# Mutating an antibody Fv against an HPt domain from Tindallia californiensis

A lone arginine stood out among the many acidic side chains of a mostly helical site, which also held lysines, a histidine and several hydrophobic residues. The site belonged to the target, an HPt (histidine-containing phosphotransfer) domain-containing protein from Tindallia californiensis.

Target sequence: MVMIDIERFMNEAEIDQETARELYGLFLDDLVQQKDSLEKQIRMKDVSEICRTVHSIKGIAGTYYACQLEKKAAFVERVILSRELFPADQCDALLEEIIKTIHDTKMIMER

Starting antibody Fv: VH: EVQLLESGGGLVQPGGSLRLSCAASGFLDLFKSVNWVRQAPGKGLEWVSSIDSDGDDTYYADSVKGRFTISRDNSKNTLYLQMNSLRAEDTAVYYCAGEKGSLGRAVWGQGTTVTVSS VL: DIQMTQSPSSLSASVGDRVTITCRSSQRIGNDLNWYQQKPGKAPKLLIFVADELESGVPSRFRGSGSETDFTLTISGLQPEDSATYYCQQLFDYPWTFGGGTKVEIK

Structure prediction before any mutation:
Amino acid sequence: MVMIDIERFMNEAEIDQETARELYGLFLDDLVQQKDSLEKQIRMKDVSEICRTVHSIKGIAGTYYACQLEKKAAFVERVILSRELFPADQCDALLEEIIKTIHDTKMIMER
Amino acid sequence: EVQLLESGGGLVQPGGSLRLSCAASGFLDLFKSVNWVRQAPGKGLEWVSSIDSDGDDTYYADSVKGRFTISRDNSKNTLYLQMNSLRAEDTAVYYCAGEKGSLGRAVWGQGTTVTVSS
Amino acid sequence: DIQMTQSPSSLSASVGDRVTITCRSSQRIGNDLNWYQQKPGKAPKLLIFVADELESGVPSRFRGSGSETDFTLTISGLQPEDSATYYCQQLFDYPWTFGGGTKVEIK
Repeated sequence: MVMIDIERFMNEAEIDQETARELYGLFLDDLVQQKDSLEKQIRMKDVSEICRTVHSIKGIAGTYYACQLEKKAAFVERVILSRELFPADQCDALLEEIIKTIHDTKMIMER
Repeated sequence: EVQLLESGGGLVQPGGSLRLSCAASGFLDLFKSVNWVRQAPGKGLEWVSSIDSDGDDTYYADSVKGRFTISRDNSKNTLYLQMNSLRAEDTAVYYCAGEKGSLGRAVWGQGTTVTVSS
Repeated sequence: DIQMTQSPSSLSASVGDRVTITCRSSQRIGNDLNWYQQKPGKAPKLLIFVADELESGVPSRFRGSGSETDFTLTISGLQPEDSATYYCQQLFDYPWTFGGGTKVEIK
């Protein structure tokens, strides 16, 4: 399964592979920072901040064609907006997808 | 769901050494920490050692400091416990446990038995 | 080190009873406490995490409560399959420590 559609990113942005790698470096940095923020927010059960962070992750995942991450973030956002309960399972599943996307992004940058 | 499988247990004489392995069915980096927990026959659970997802921080129970070494090989998605200078009181089932997410939820392996006896 | 004092060490109760197990930490640990169920020959099974959140697939008769230093696992309507040993675990700081366990037996 393709976690990141780099060919589509390159085609839509009309850039070469070297430039795409540099931009995915920025994506990686942002995703790591968002992961750290999200982990703290989840531990505090801060549903409002979790929602804001998940929304941000959804946006950047879409921009960089990280399709599975975008789908998982969108799902968690919908669960939070439709409920008032702390979504422990969905938050941990999103953290898992973030980690997988970080791994795939690092592989892209090494190619 | 990531699964954990321990191996390397067996019978060993006091003063001997064993190396335990814990193979993950997915990325070991999915765990915030990976841990060894043991249980002596008829006794409770005892945390033995941890290694954080960041890779450099290791932690040990006082009972094993200086004798046991935890390590991991992310390319093989495998956690190790090198056990040296084994004593009878190290006889136990050794579990591998991975902390997923940020809420302290853990995935446990089925355990591997270490028996230290003459 | 954070010591976890669990009580009682054993109890015997009838099907349908309410059972209460307590765990006390030697210092404040927020909500960084798990409860496990363990049956003979099996790995521990997570029941409750972050003091009061029920793990998926765990029956609703199990309930966790408490914070900081005093924590409780309650089983309402004890069932025969609940015969097991129960452990609390703090995850606030290393070394992570477990309570001494509570063996629950069915009369």

All structures and changes in binding were predicted by computation, and none was confirmed by measurement. Residues are numbered sequentially along each chain, not by an antibody scheme. Each variant was made from, and compared with, the best design up to that point, called the parent.

Variant 1. Heavy-chain Leu103 to Tyr, heavy-chain Arg105 to Gln and light-chain Asp52 to Gln together had a strongly negative effect on predicted binding. In the parent's CDR-H3, Leu103 rested against target Ile42, Phe86 and Ala88, and Arg105 formed salt bridges with target Asp89 and Asp92. In CDR-L2, Asp52 paired with target Lys45. The variant could not be placed reliably, so lost charge pairs and crowding by tyrosine were only possible explanations.

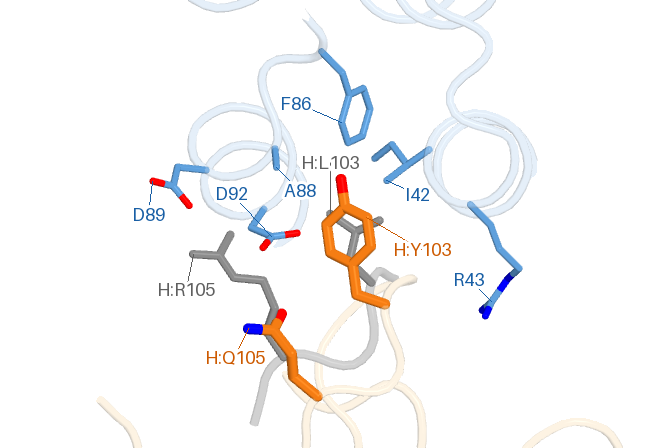
Heavy-chain Leu103 to Tyr and Arg105 to Gln near target Ile42, Phe86, Asp89 and Asp92, with old side chains gray, new ones orange and target residues blue. The close-ups each come from a single predicted structure, whose polar contacts are dashed; the discussion ignores those that don't recur across predictions.

Variant 2. With heavy-chain Leu30 to His, the variant was predicted to be a weaker binder than the parent. This CDR-H1 leucine had lain against target Glu96, Ile99 and Lys100. No dependable structure emerged, but a polar ring plausibly suited the isoleucine and its neighbours' hydrocarbon stems less well.

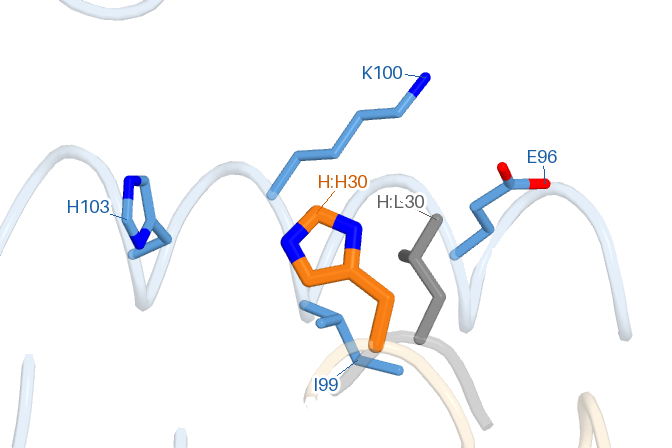
Heavy-chain Leu30 to His, with target Glu96, Ile99, Lys100 and His103.

Variant 3. Light-chain Asn31 to Asp did not appreciably alter the predicted affinity. The CDR-L1 asparagine had only grazed target Arg43, whereas aspartate formed a salt bridge with it, and heavy-chain Leu103 also met that arginine. An exposed salt bridge may barely repay the cost of displacing water from its charges. The parent was retained.

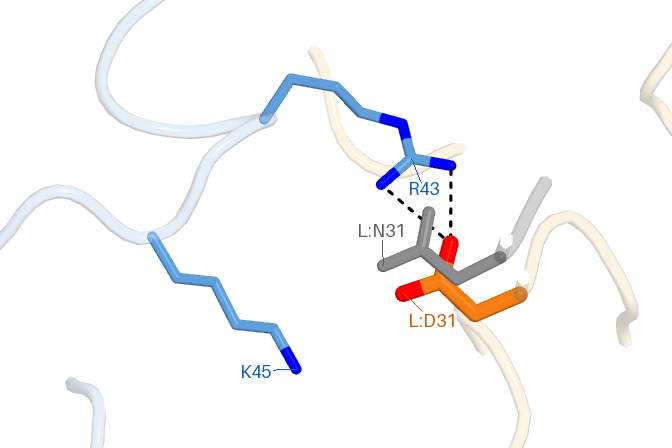
Light-chain Asn31 to Asp, with target Arg43 and Lys45.

Variant 4. With heavy-chain Ser102 to Ala, light-chain Asn31 to Asp and light-chain Asp32 to Tyr, the computed strength of binding grew. In CDR-H3, Ala102 kept serine's contact with target Glu39, reached target Ile42 and made a backbone hydrogen bond to target Asp92. Light-chain Asp31 again paired with target Arg43. Light-chain Tyr32 lay against that arginine and hydrogen-bonded to it, where aspartate had made no lasting contact. Light-chain Glu53 lost its bridge to target Lys45. Since light-chain Asp31 alone had been neutral, the gain probably needed alanine, tyrosine or both. All three mutations were carried forward.

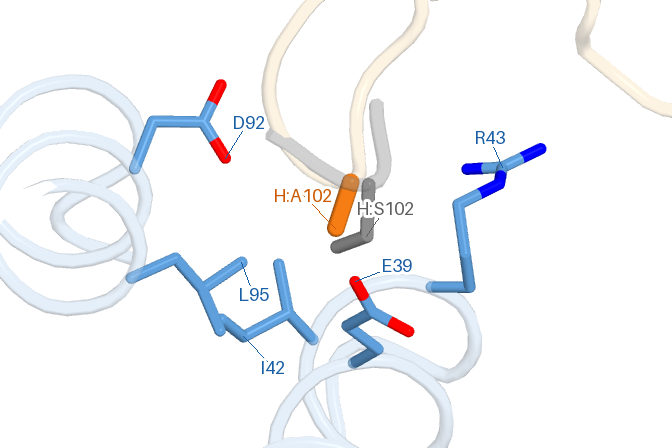
Heavy-chain Ser102 to Ala, with target Glu39, Ile42 and Asp92.

Variant 5. With heavy-chain Leu30 to Val, light-chain Asp31 to Leu and light-chain Tyr32 to Trp, the modelled affinity fell steeply. The complex was too uncertain to interpret. Valine may have been too short to reach target Glu96 and Ile99 as leucine had, while the light-chain mutations removed the charge and hydroxyl available to target Arg43.

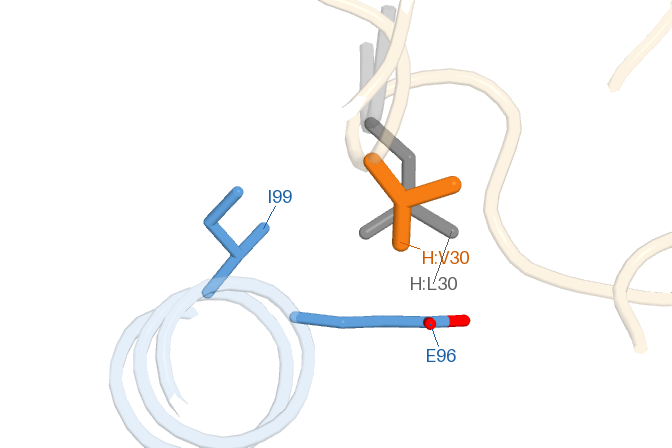
Heavy-chain Leu30 to Val, with target Glu96 and Ile99.

Variant 6. The variant combining heavy-chain Ala102 to Asn, heavy-chain Arg105 to His and light-chain Tyr32 to Glu was severely impaired in predicted binding. It gave up the small side chain beside target Glu39 and Ile42, the cation bridging target Asp89 and Asp92, and the ring against target Arg43. Histidine, short and mostly neutral, seemed a poor substitute for arginine, but no trustworthy structure showed which loss mattered.

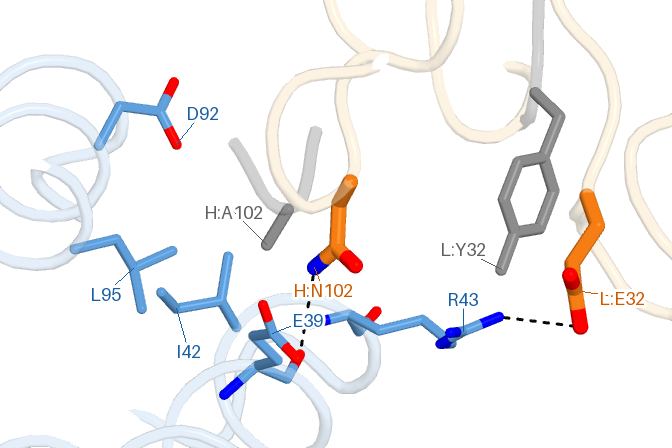
Heavy-chain Ala102 to Asn and light-chain Tyr32 to Glu, with target Glu39, Ile42, Arg43 and Asp92.

Variant 7. The effect of heavy-chain Ser53 to Arg on predicted binding was positive. The CDR-H2 serine had no stable partner, but arginine reached target Glu39 and formed a salt bridge. Heavy-chain Leu103 also gained contact with target Arg43. These gains apparently outweighed the new arginine's closeness to the like charge of target Lys35. This variant became the parent.

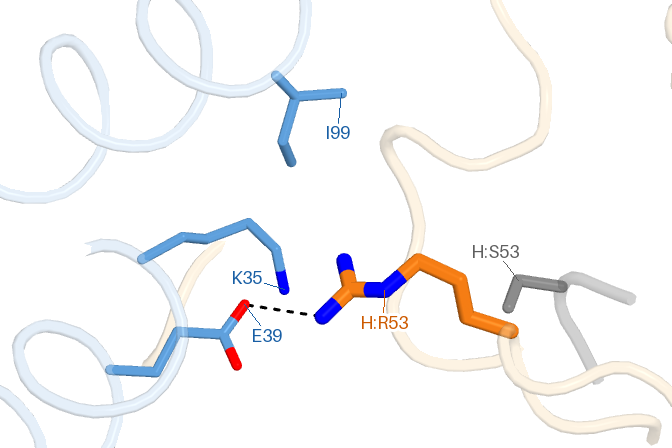
Heavy-chain Ser53 to Arg, with target Lys35, Glu39 and Ile99.

Variant 8. Heavy-chain Asp29 to Glu, Leu30 to Phe and Ala102 to Ser gave a binder expected to be much weaker than the parent. In CDR-H1, position 29 lost its hydrogen bond to target His103 and merely brushed target Ile99, while Phe30 kept target Glu96 but lost Ile99. Heavy-chain Ser102 preserved alanine's packing, yet traded the backbone hydrogen bond to target Asp92 for a bond to the backbone of target Glu39. New light-chain bonds to target Lys45 and Asp89 evidently did not compensate.

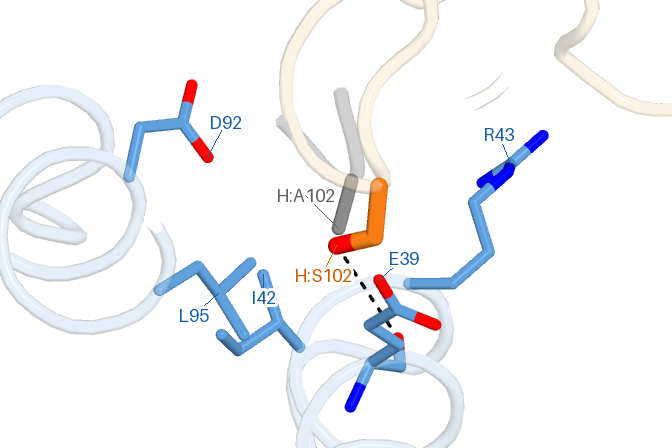
Heavy-chain Ala102 to Ser, with target Glu39, Ile42 and Asp92.

Variant 9. Heavy-chain Phe27 to Tyr, Gly101 to Arg and Arg105 to Glu greatly decreased the computed affinity. In CDR-H1, tyrosine kept phenylalanine's contacts with target Lys100 and His103. In CDR-H3, Gly101 had skimmed target Asp92 and Leu95. Its replacement paired with target Glu39 near target Lys35, while heavy-chain Arg53 lost that same pairing. Heavy-chain Glu105 gave up the bridges to target Asp89 and Asp92 and put a negative charge beside the latter. This reversal was a likely cause, though not isolated, and new salt bridges elsewhere did not offset the losses.

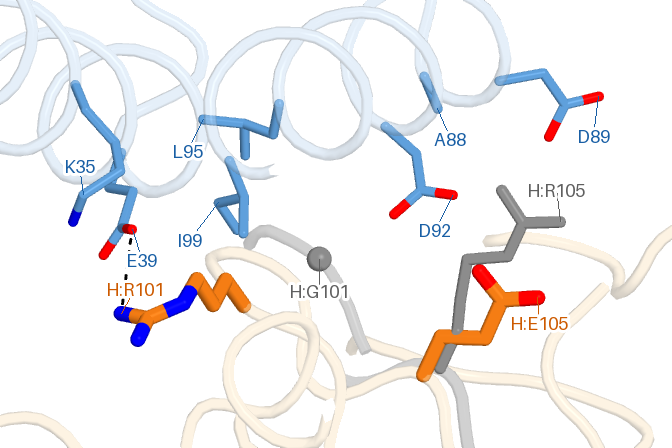
Heavy-chain Gly101 to Arg and Arg105 to Glu, with target Lys35, Glu39, Asp89 and Asp92.

Variant 10. With heavy-chain Gly101 to Thr, light-chain Asp31 to Glu and light-chain Glu53 to Asp, the predicted strength of binding shrank sharply. Threonine met target Glu39 and made a backbone hydrogen bond to target Arg43, and light-chain Asp53 in CDR-L2 paired with target Lys45. However, light-chain Glu31 lost the bridges that aspartate had by then made to target Arg43 and Lys45. The hydrogen bonds from heavy-chain Ala102 to target Asp92 and from light-chain Tyr32 to target Arg43 also vanished, suggesting that the loops had shifted.

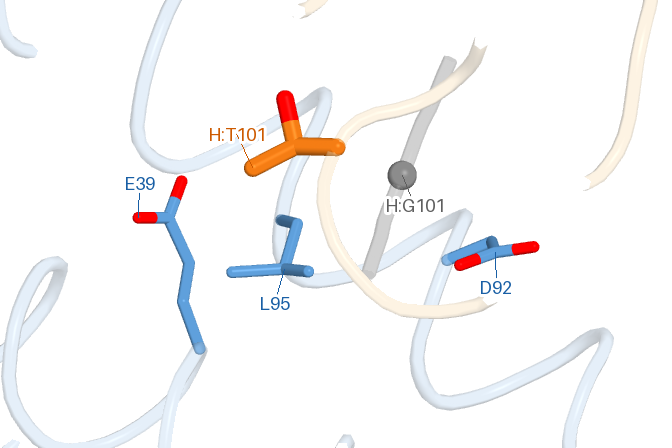
Heavy-chain Gly101 to Thr, with target Glu39, Asp92 and Leu95.

Variant 11. With heavy-chain Asp56 to Gly, the modelled affinity stayed about where it was. Neither residue at this CDR-H2 position engaged the target consistently, which fitted the neutral result. The mutation was not kept.

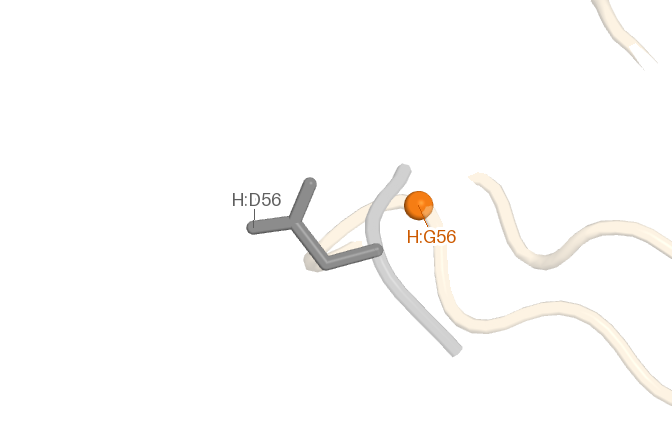
Heavy-chain Asp56 to Gly, with no target residue near enough to draw.

Variant 12. The variant carrying heavy-chain Lys100 to Arg, heavy-chain Ala106 to Met and light-chain Gly30 to Lys was improved in predicted binding. The CDR-H3 lysine had hardly reached target Asp92 and Glu96, whereas arginine lay along Glu96 and formed a salt bridge with it. Heavy-chain Arg105 also settled against target Asp92. The other two positions, in CDR-H3 and CDR-L1, had no persistent target contact before or after. The new arginine was thus the most visible explanation, although it was never tested alone. All three mutations entered the parent.

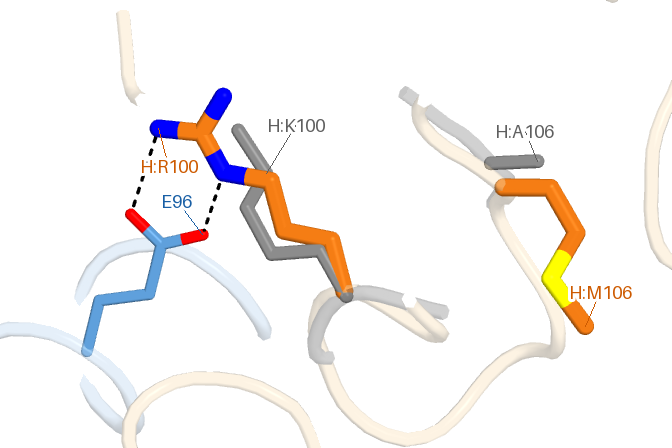
Heavy-chain Lys100 to Arg and Ala106 to Met, with target Glu96.

Variant 13. Heavy-chain Arg53 to Gln had a negative effect on computed binding. Glutamine replaced the like-charge approach to target Lys35 with a hydrogen bond, but surrendered the salt bridge to target Glu39. Heavy-chain Leu103 and Arg105 also lost packing against target Asp92, though the leucine gained target Phe86. Arginine had now outperformed both serine and glutamine, suggesting that the charge pair was worth the nearby repulsion.

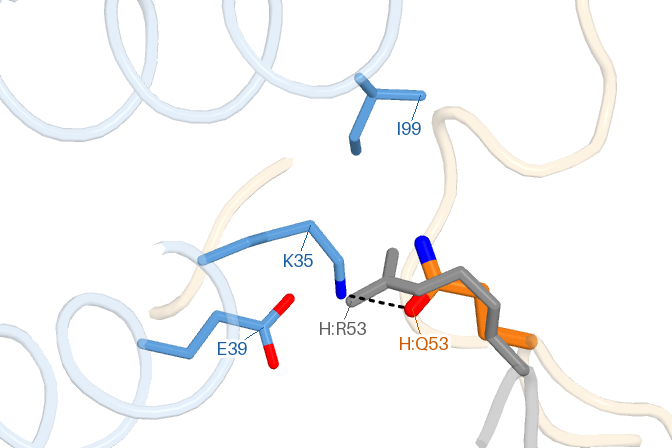
Heavy-chain Arg53 to Gln, with target Lys35, Glu39 and Ile99.

Variant 14. Heavy-chain Gly101 to Asp produced a far weaker predicted binder than the parent. No reliable arrangement was found, but an acid near target Asp92 and Leu95 could have been both repelled and crowded. Because the variants with arginine and threonine here had also fared badly, a need for glycine's small size or flexibility fitted better than charge alone.

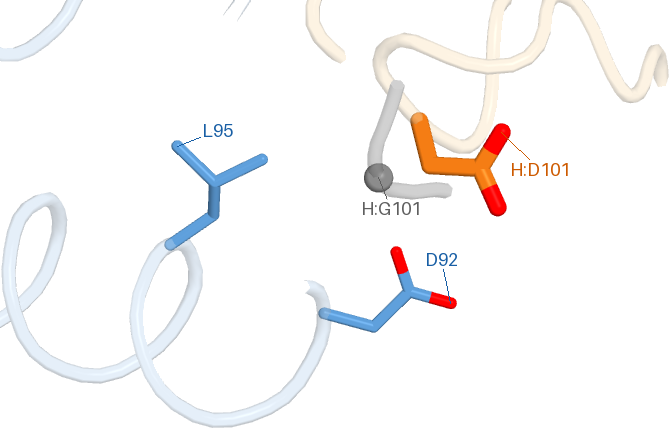
Heavy-chain Gly101 to Asp, with target Asp92 and Leu95.

Variant 15. Heavy-chain Leu103 to Asn, light-chain Tyr32 to Asp and light-chain Val50 to Trp decreased the expected affinity. Asparagine hydrogen-bonded to target Asp92 and the backbone of target Ala88, but lost leucine's contact with target Ile42. Aspartate replaced tyrosine's packing against target Arg43 with a salt bridge. In CDR-L2, where valine had made only glancing contact, tryptophan covered target Ile42, Arg43, Lys45 and Phe86. These plentiful contacts did not readily explain the decline. Burying polar groups may have been costly, as may a new approach of heavy-chain Lys32 to target Arg43.

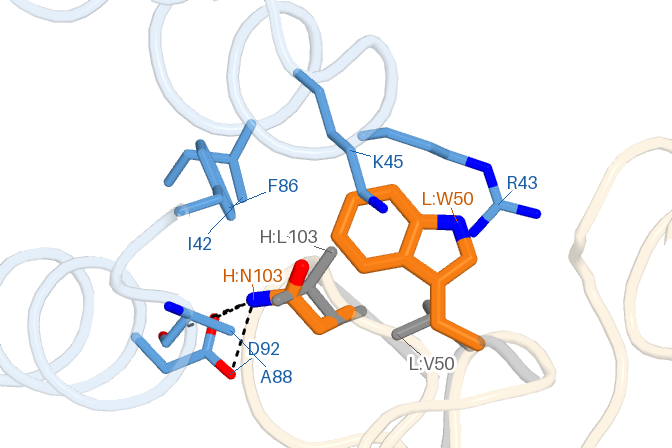
Heavy-chain Leu103 to Asn and light-chain Val50 to Trp, with target Ile42, Arg43, Lys45, Phe86, Ala88 and Asp92.

The best design overall was variant 12: VH: EVQLLESGGGLVQPGGSLRLSCAASGFLDLFKSVNWVRQAPGKGLEWVSSIDRDGDDTYYADSVKGRFTISRDNSKNTLYLQMNSLRAEDTAVYYCAGERGALGRMVWGQGTTVTVSS VL: DIQMTQSPSSLSASVGDRVTITCRSSQRIKDYLNWYQQKPGKAPKLLIFVADELESGVPSRFRGSGSETDFTLTISGLQPEDSATYYCQQLFDYPWTFGGGTKVEIK

It carried heavy-chain Ser53 to Arg, Lys100 to Arg, Ser102 to Ala and Ala106 to Met, with light-chain Gly30 to Lys, Asn31 to Asp and Asp32 to Tyr. It was predicted to bind far better than the starting design, and its interface was modelled with moderate confidence.

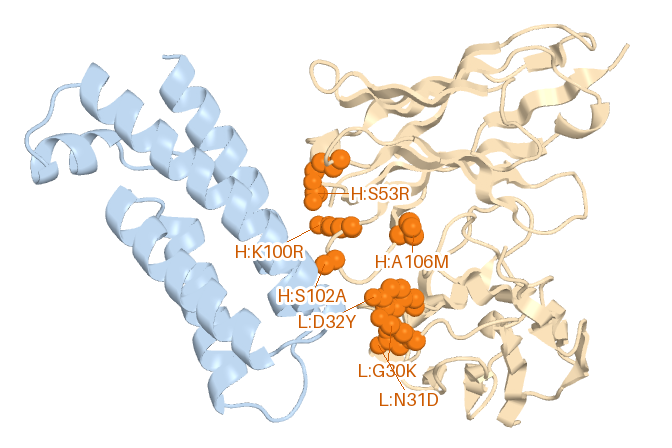
The whole final complex, with the target pale blue, the binder pale orange and side chains that differ from the start as orange spheres.

For this target, the predictions favored long cations facing its acids: heavy-chain Arg53 at target Glu39, heavy-chain Arg100 at target Glu96, and heavy-chain Arg105 at target Asp89 and Asp92. Only the first was tested in isolation. Within CDR-H3, they favored glycine at 101, a small alanine at 102, and leucine at 103 against target Ile42 and Ala88.

Around that centre, the preferred design kept aliphatic heavy-chain Leu30 against target Ile99, with aromatic heavy-chain Phe27 and hydrogen-bonding heavy-chain Asp29 at target His103. The ring of light-chain Tyr32 lay against target Arg43, and light-chain Asp31 ended up paired with target Lys45.

The predictions disfavored variants that added a side chain at heavy-chain 101, removed the positive charge at heavy-chain 53 or 105, or replaced the leucine at heavy-chain 30 or 103, although much of that evidence came from combined mutations. Extra salt bridges and hydrogen bonds did not reliably raise predicted affinity, especially when existing contacts were lost along the way.